# Tuning a minibinder against a bacterial UPF0102 protein

A phenylalanine sits on a loop of the bacterial UPF0102 protein ENN18_05440, a greasy ring at a site otherwise rich in arginines. That protein was our target, and the starting design was a 68-residue minibinder that met it with two helices. Nothing here was measured: the structures were modelled, and every effect on binding was a computed judgement of the modelled interface.

Target sequence: MDKILAGKKGEDLAIKFLKKAGYIILARNYRDSMGEVDIIAEEDGALVFIEVKSRGSLRYGDPKEAITAHKKRQLSRTALAFINKNGLFSQRARFDVVTIQFVGGQPQFELIKNAFDVSY

Starting binder sequence: NRRSEQIAFLRAIADDIKEDLEEAREARRRRGGGDDGSSSLSSENTELLEKMLKKLKKVIRKYEREEQ

Predicted starting complex, target first:
Amino acid sequence: MDKILAGKKGEDLAIKFLKKAGYIILARNYRDSMGEVDIIAEEDGALVFIEVKSRGSLRYGDPKEAITAHKKRQLSRTALAFINKNGLFSQRARFDVVTIQFVGGQPQFELIKNAFDVSY
Amino acid sequence: NRRSEQIAFLRAIADDIKEDLEEAREARRRRGGGDDGSSSLSSENTELLEKMLKKLKKVIRKYEREEQ
């Protein structure tokens, strides 16, 4: 119960945080045959694909390690599908991660810009 | 600089797709053509990825020519 509510609540909180950080939200819960992306946004002229992770979902407490190679590939292909459908090949793109942890009942955010490269 | 960054991003995705298609092809060869979980690709997604890769290569070549 709390995990499901934290996931959706976490996305709502992440969107508020991202807006305050200067991101323009283009889509949420984007789904394609290639996969899904939690948030798609624009920041400083770049197209940004964003995965939201709560700290409670991390097995070893390292938010960067929460994105597996399989998930990175899924995100990359879903991003490409979005770019292709909307004709955005000329726009710079990147992947960000937002983590959320509740400390004393208050959400604490970490924004990791360029959280991973598609290839080395 | 801006176009170089775009090319690098598109090329990185193209290389990742190519790698996954190669893994799927090898996994099918080992099983005699059946699909399994090692690459996580279905045959439908394989065809879609192949089409997207062709599109990516065309876009990358176009942008690289424009930088010359």

The binder's first helix ran past the target's R92, F95 and R77, while its second lay against the target's M34, L80 and F89, that loop phenylalanine. A script chose the edits, always in the binder, and each trial was built on the running best and compared with it.

## Trial 1: L41I

L41I was predicted to be harmless, though no help either. The binder's L41 sat in a loop and only grazed the target's R77, and isoleucine did likewise. Moving a branch within a side chain so loosely engaged probably changed little. The starting design remained the running best.

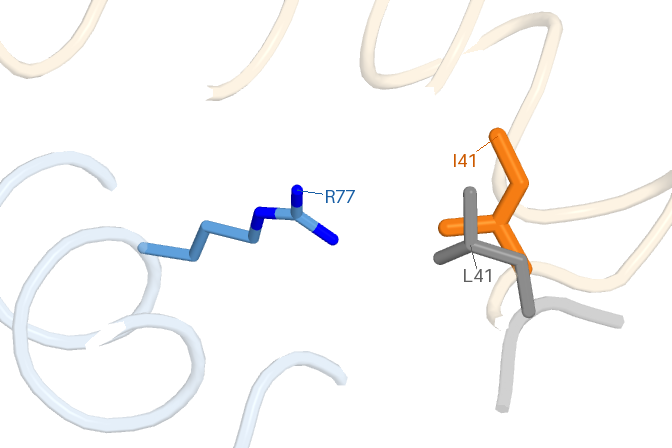
The binder's L41I beside the target's R77, with the old side chain in gray, the new one in orange and target residues in blue. Throughout, dashed lines are the polar contacts of just the one model drawn; only those that persist from model to model count as bonds in the text.

## Trial 2: E5Q

For E5Q, the predicted effect was neutral. On the first helix, glutamate and glutamine alike made only glancing contact with the target's R92. Removing a negative charge near an arginine can be costly, but this pair had apparently been too loosely associated to matter. The edit was not kept.

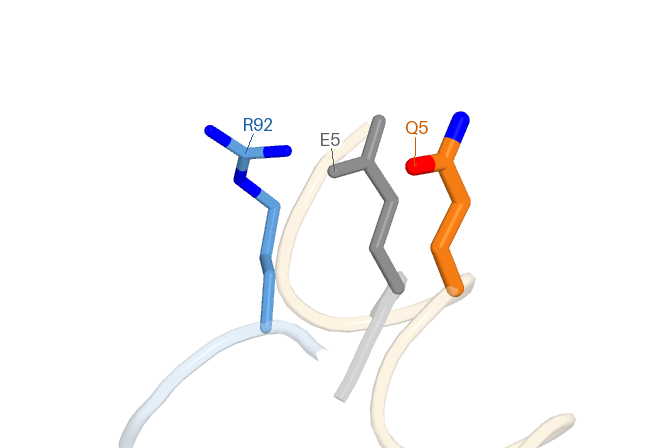
The binder's E5Q next to the target's R92.

## Trial 3: I13V/L49W/L56G

I13V/L49W/L56G was predicted to bind worse. The binder's I13, on the first helix, had rested against the target's L80 and V118. On the second helix, L49 had met the target's M34 and R77, and L56 had met L80.

The variant could not be placed with confidence, so its new contacts were unknown. Two edits trimmed the hydrophobic cover over L80, glycine tends to weaken helices, and tryptophan needs extra room. Any of these might have been responsible, and all were discarded.

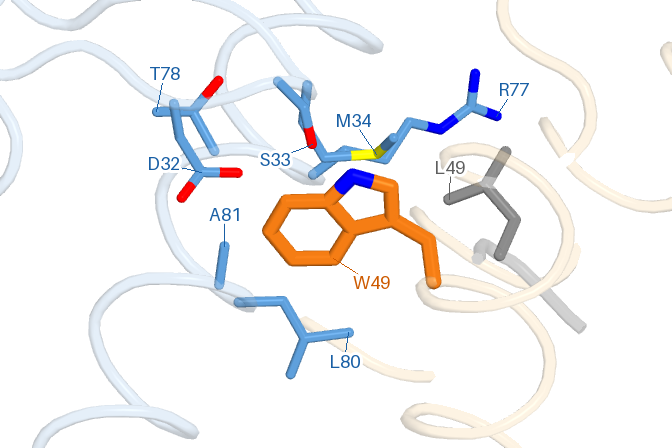
The binder's L49W, laid onto the earlier design's pose, near the target's M34, R77 and L80.

## Trial 4: R2K

R2K left predicted binding essentially unchanged. At the start of the first helix, the binder's R2 had leaned against the target's R92. Lysine kept that contact, with its positive charge close to the arginine's. One long cationic side chain seemed about as good as another, and R2 stayed.

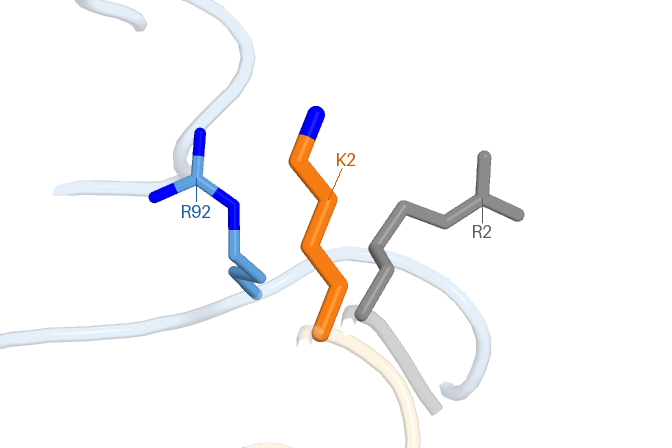
The binder's R2K alongside the target's R92.

## Trial 5: F9Y/A12D/N45L

F9Y/A12D/N45L brought a predicted loss. On the first helix, the binder's F9 had lain against the target's strand residues A93 and F95, and A12 against V118. On the second, N45 had touched the target's M34.

No reliable pose emerged. A hydroxyl and a carboxylate are both costly to bury against nonpolar surface, which could explain the loss, but the trial could not separate them from each other or from N45L. None was carried forward.

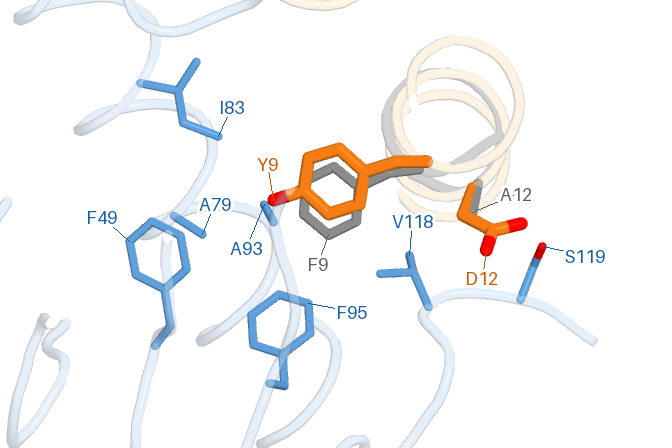
The binder's F9Y and A12D, laid onto the earlier design's pose, near the target's A93, F95 and V118.

## Trial 6: I17L/L49K/M52W

The combination I17L/L49K/M52W was predicted to be harmful. The binder's I17, on the first helix, had just brushed the target's R77 and L80. Its L49 had contacted M34 and R77, and M52, a turn further along the second helix, had covered the target's L80 and A81.

The variant's placement was uncertain. Lysine may have been unwelcome beside an arginine, or tryptophan too rigid for a space that flexible methionine had filled. The running best stood.

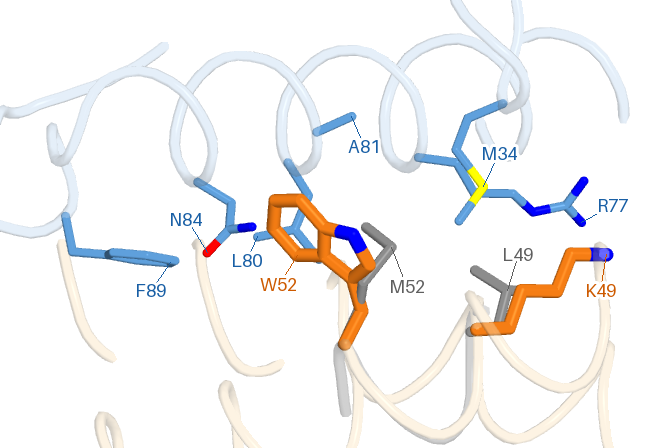
The binder's M52W and L49K with the target's M34, R77, L80 and A81.

## Trial 7: F9M/M52V/K55T

With F9M/M52V/K55T, the predicted effect was negative. The binder's F9 and M52 had supplied hydrophobic contacts, while K55, on the second helix, had hydrogen-bonded to the target's N84 and lain along F89.

The model gave no trustworthy arrangement to inspect. The edits removed an aromatic ring and put short, branched side chains where long ones had been, so lost reach was one plausible cause. The set was dropped.

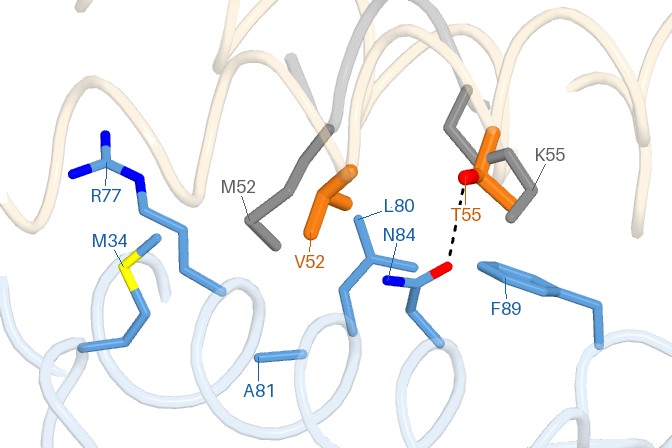
The binder's M52V and K55T near the target's L80, A81, N84 and F89.

## Trial 8: Q6L/F9A/K55R

Q6L/F9A/K55R came out as a predicted loss. The binder's Q6, on the first helix, had hydrogen-bonded to the backbone of the target's S90 and touched S90 and R92. Leucine could not make that bond, alanine lacked the ring of F9, and arginine changed the charged tip of K55. With no dependable pose and three simultaneous edits, the cause stayed open, and nothing was retained.

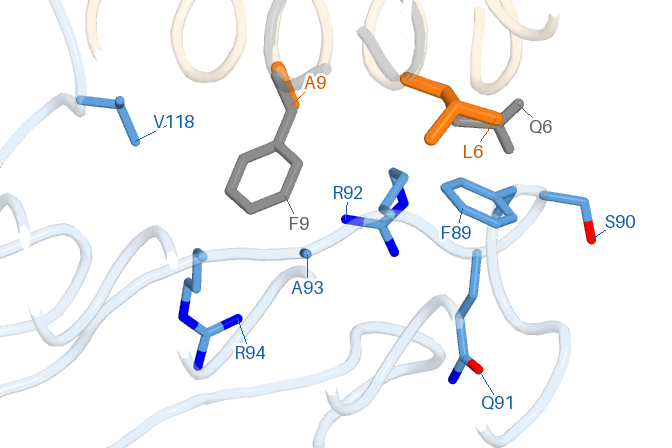
The binder's F9A and Q6L, laid onto the earlier design's pose, by the target's S90, R92 and A93.

## Trial 9: F9Y

F9Y on its own was predicted to bind worse. The binder's phenylalanine had fitted against the target's A93 and F95, whereas the tyrosine variant found no convincing pose. The only difference was a hydroxyl, which suggested that this spot lacked either room or a partner for a polar tip. This edit alone could also have accounted for trial 5. F9 was kept.

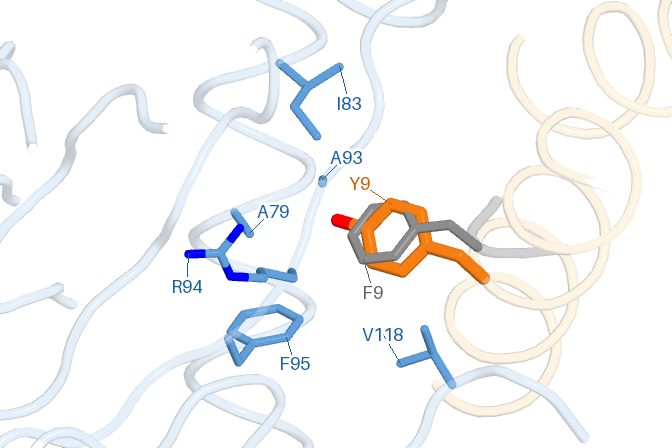
The binder's F9Y among the target's I83, A93 and F95.

## Trial 10: F9D/L48I/K55A

For F9D/L48I/K55A, the call was a predicted loss. The binder's L48, on the second helix, had rested on the target's M34, and isoleucine altered its shape. Aspartate brought charge to the nonpolar seat of F9, and alanine could not reach as K55 had. The resulting pose was unreliable, so these remained suspects only, and the variant was set aside.

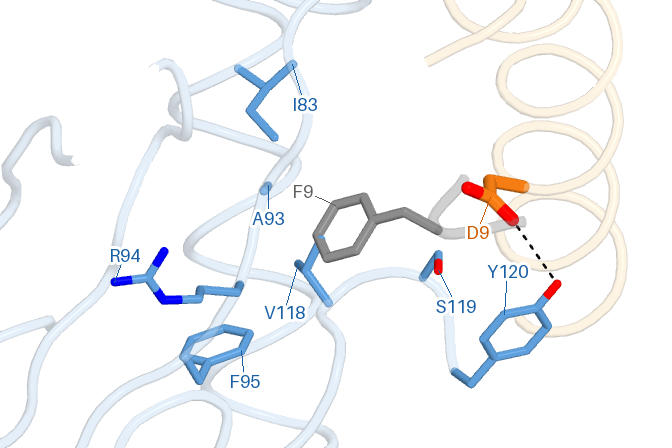
The binder's F9D near the target's I83, A93 and F95.

## Trial 11: K55A

Taken alone, K55A was predicted to be harmful. The binder's lysine had offered an amino group to the target's N84 and a hydrocarbon stem to F89. A methyl group could be expected to replace neither, and the variant was not confidently docked. Which role mattered more could not be told from this trial. Lysine stayed.

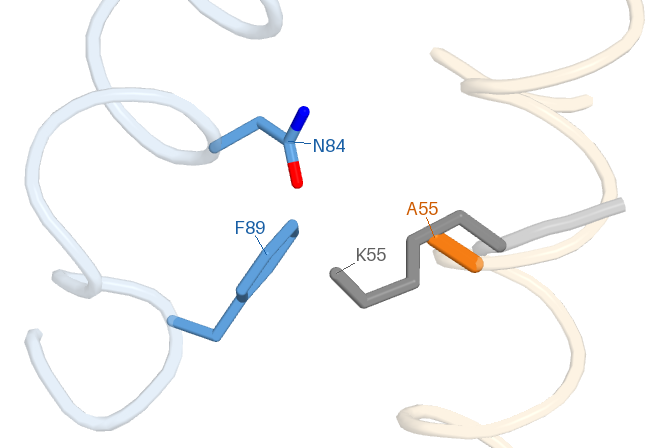
The binder's K55A opposite the target's N84 and F89.

## Trial 12: K55Y

The predicted effect of K55Y was negative. In principle, tyrosine could have stacked with the target's F89 and hydrogen-bonded to N84, taking over both of lysine's roles, yet no credible pose appeared. Bulk alone was evidently not enough, and a flat, rigid ring may have been the wrong shape. The edit went no further.

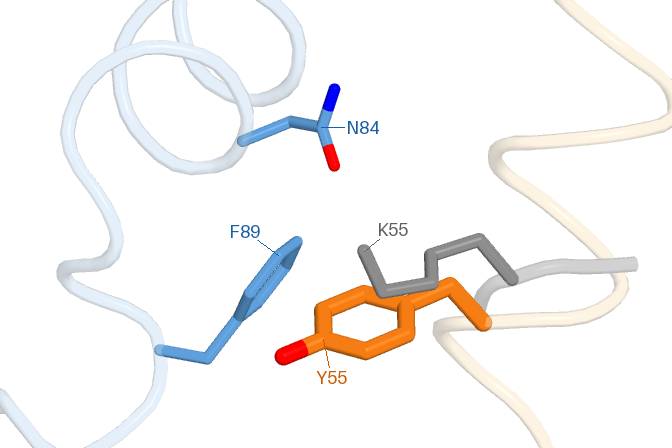
The binder's K55Y with the target's N84 and F89.

## Trial 13: E5L/M52K/L56V

E5L/M52K/L56V was predicted to bind worse than the running best. The binder's E5 had been peripheral, but M52 and L56 had both pressed against the target's L80. The new geometry was unresolved. Placing a charge on that hydrophobic patch while shortening a neighbour was a plausible cause, although no edit was isolated. All were left behind.

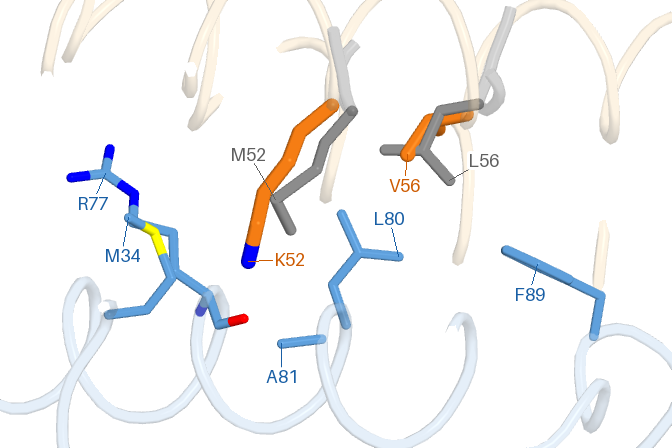
The binder's M52K and L56V, laid onto the earlier design's pose, near the target's L80, A81 and F89.

## Trial 14: E5A/Q6E/F9E

A predicted loss followed E5A/Q6E/F9E. Alanine shortened the binder's side chain near the target's R92. Glutamate at position 6 could not donate a hydrogen bond to the target's S90 backbone, and at position 9 it replaced the ring beside A93 and F95 with a charge. No firm pose was available to distinguish these possibilities, and the starting design remained the running best.

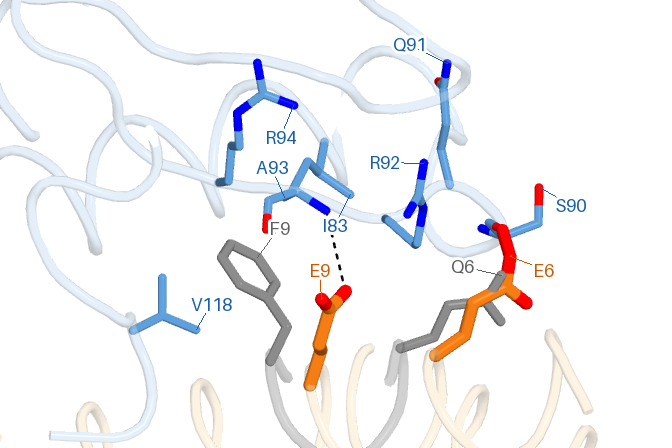
The binder's F9E and Q6E by the target's S90, R92 and A93.

## Trial 15: K55I

K55I was predicted to be harmless, with no clear gain. Isoleucine gave up the hydrogen bond to the target's N84 but kept contact with F89. Elsewhere, the binder's D16 gained a salt bridge to the target's R73.

The hydrogen bond therefore looked dispensable. Taken with alanine and tyrosine, this suggested that position 55 needed a sizeable aliphatic surface against F89, which both lysine and isoleucine could provide. Since it only tied, the edit was not adopted.

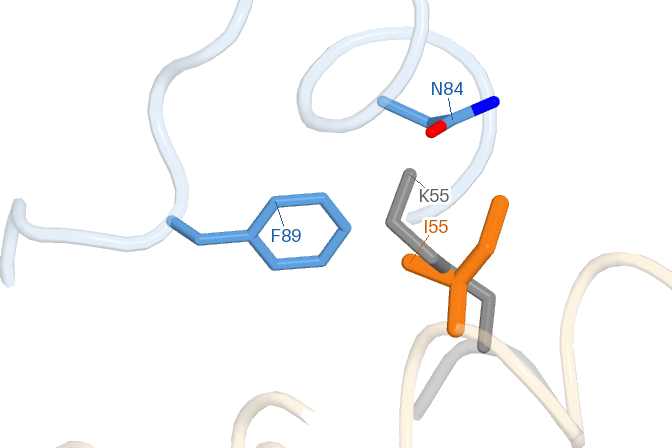
The binder's K55I beside the target's N84 and F89.

## Trial 16: F9L

F9L was predicted to be harmful. Leucine preserved the greasy character of the binder's F9, but the fit against the target's A93 and F95 gave way to an uncertain pose. Together with F9Y, this implied that neither hydrophobicity nor aromaticity was sufficient, and that the site favored the particular shape of phenylalanine. F9 stayed.

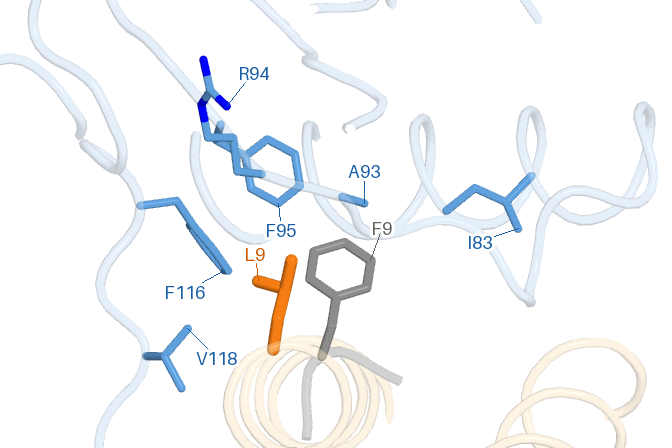
The binder's F9L among the target's I83, A93, F95 and F116.

## Trial 17: A12M

A12M produced a large predicted gain. The binder's alanine had touched the target's V118, whereas methionine reached K72, F95 and F116. Its neighbours on the first helix adjusted as well: F9 gained contact with the target's F49, I13 gained F95, and D16 traded its salt bridge with R77 for one with K72.

A long, flexible, nonpolar side chain suits an aromatic patch, and this one probably filled space that alanine had left empty and seated the helix more snugly. As the sole edit, it earned the credit, and this variant became the running best.

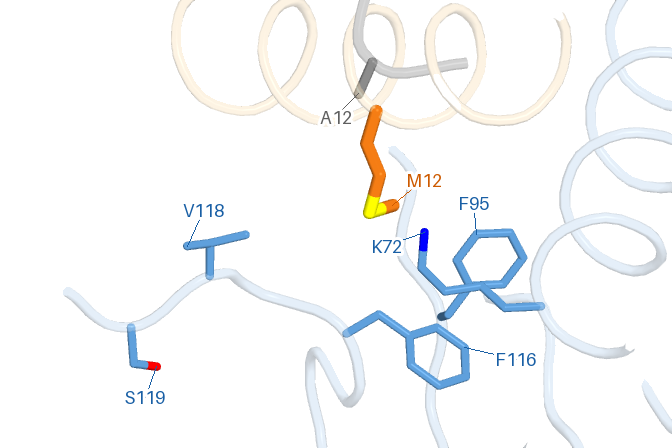
The binder's A12M with the target's K72, F95, F116 and V118.

## Trial 18: F9H/D16H/D20A

F9H/D16H/D20A produced a large predicted loss against the running best. The binder's F9 had been nestled among the target's F49, A93, R94 and F95. Further along the first helix, D16 had formed a salt bridge with the target's K72 and a hydrogen bond with S76, and D20 had paired with R73 and R77.

No pose could be trusted afterwards. The edits made the ring more polar and removed two acids facing a basic surface. Either might have hurt, and none of the edits was kept.

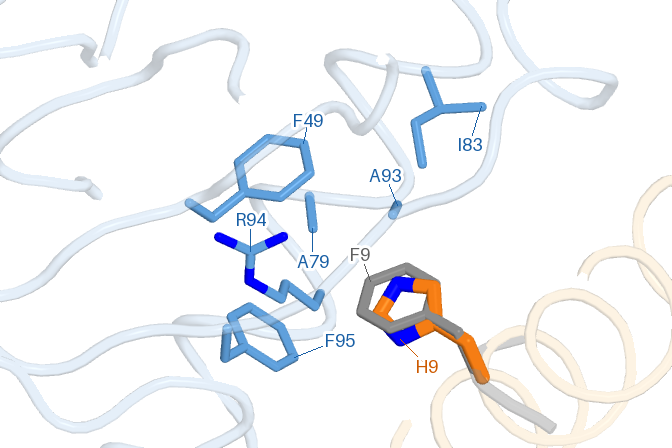
The binder's F9H, laid onto the earlier design's pose, near the target's F49, A93 and F95.

## Trial 19: Q6I/D16I/D20E

Q6I/D16I/D20E was predicted to bind better. The binder's I6 gave up glutamine's hydrogen bonds to the target's F89 and S90 backbone and lay along S90, Q91 and R92. The binder's I16 lost aspartate's bonds to K72 and S76, stayed against R73 and S76, and reached the target's F116. Its E20 kept the salt bridge with R77 but not the one with R73. Meanwhile, the binder's E5 settled against R92, and M12 lost contact with K72.

Nonpolar contact may have outweighed the lost polar bonds, which must compete with water, but no single edit could be credited. All three were carried forward.

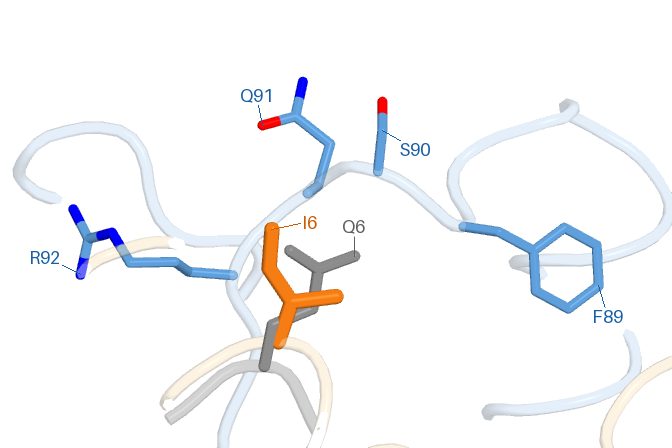
The binder's Q6I along the target's F89, S90, Q91 and R92.

## What the predictions favored

The overall best carried Q6I/A12M/D16I/D20E. It was predicted to bind far better than the starting design, and its interface was modelled with confidence.

Final binder sequence: NRRSEIIAFLRMIADIIKEELEEAREARRRRGGGDDGSSSLSSENTELLEKMLKKLKKVIRKYEREEQ

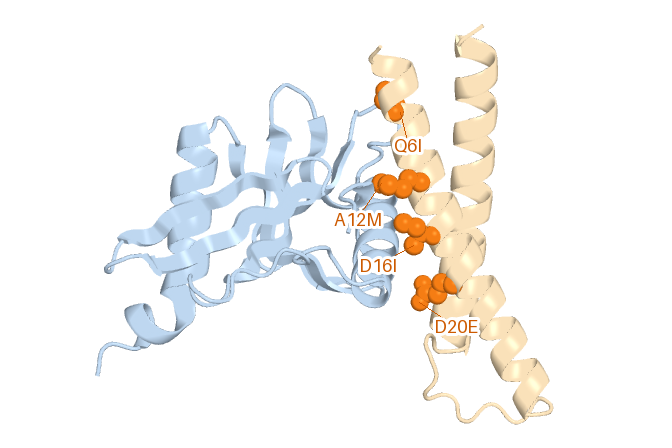
The final complex, with the target in pale blue, the binder in pale orange and the side chains that differ from the start as orange spheres.

The predictions favored a hydrophobic stripe on the binder's first helix: phenylalanine at 9 against the target's F49, A93 and F95, and methionine at 12 against F95 and F116. Isoleucines at 6, 13, 16 and 17 extended that stripe, though none was tested alone. Acids lined its margins, with the binder's E5, E20 and E23 pairing with the target's R92, R77 and R73, respectively.

On the second helix, the best model kept nonpolar L48, L49, M52 and L56 over the target's M34 and L80. The target's F89 was covered by the binder's K55, L56, V59 and Y63, and position 55 accepted lysine or isoleucine. Conservative edits at binder positions 2, 5 and 41 made little predicted difference.

The predictions argued against replacing the binder's F9, even with a close relative, and against alanine or tyrosine at 55. Less certainly, since the evidence came from combined edits, they discouraged adding charge, cutting side chains short or forcing in tryptophan where the binder met the target's hydrophobic patches.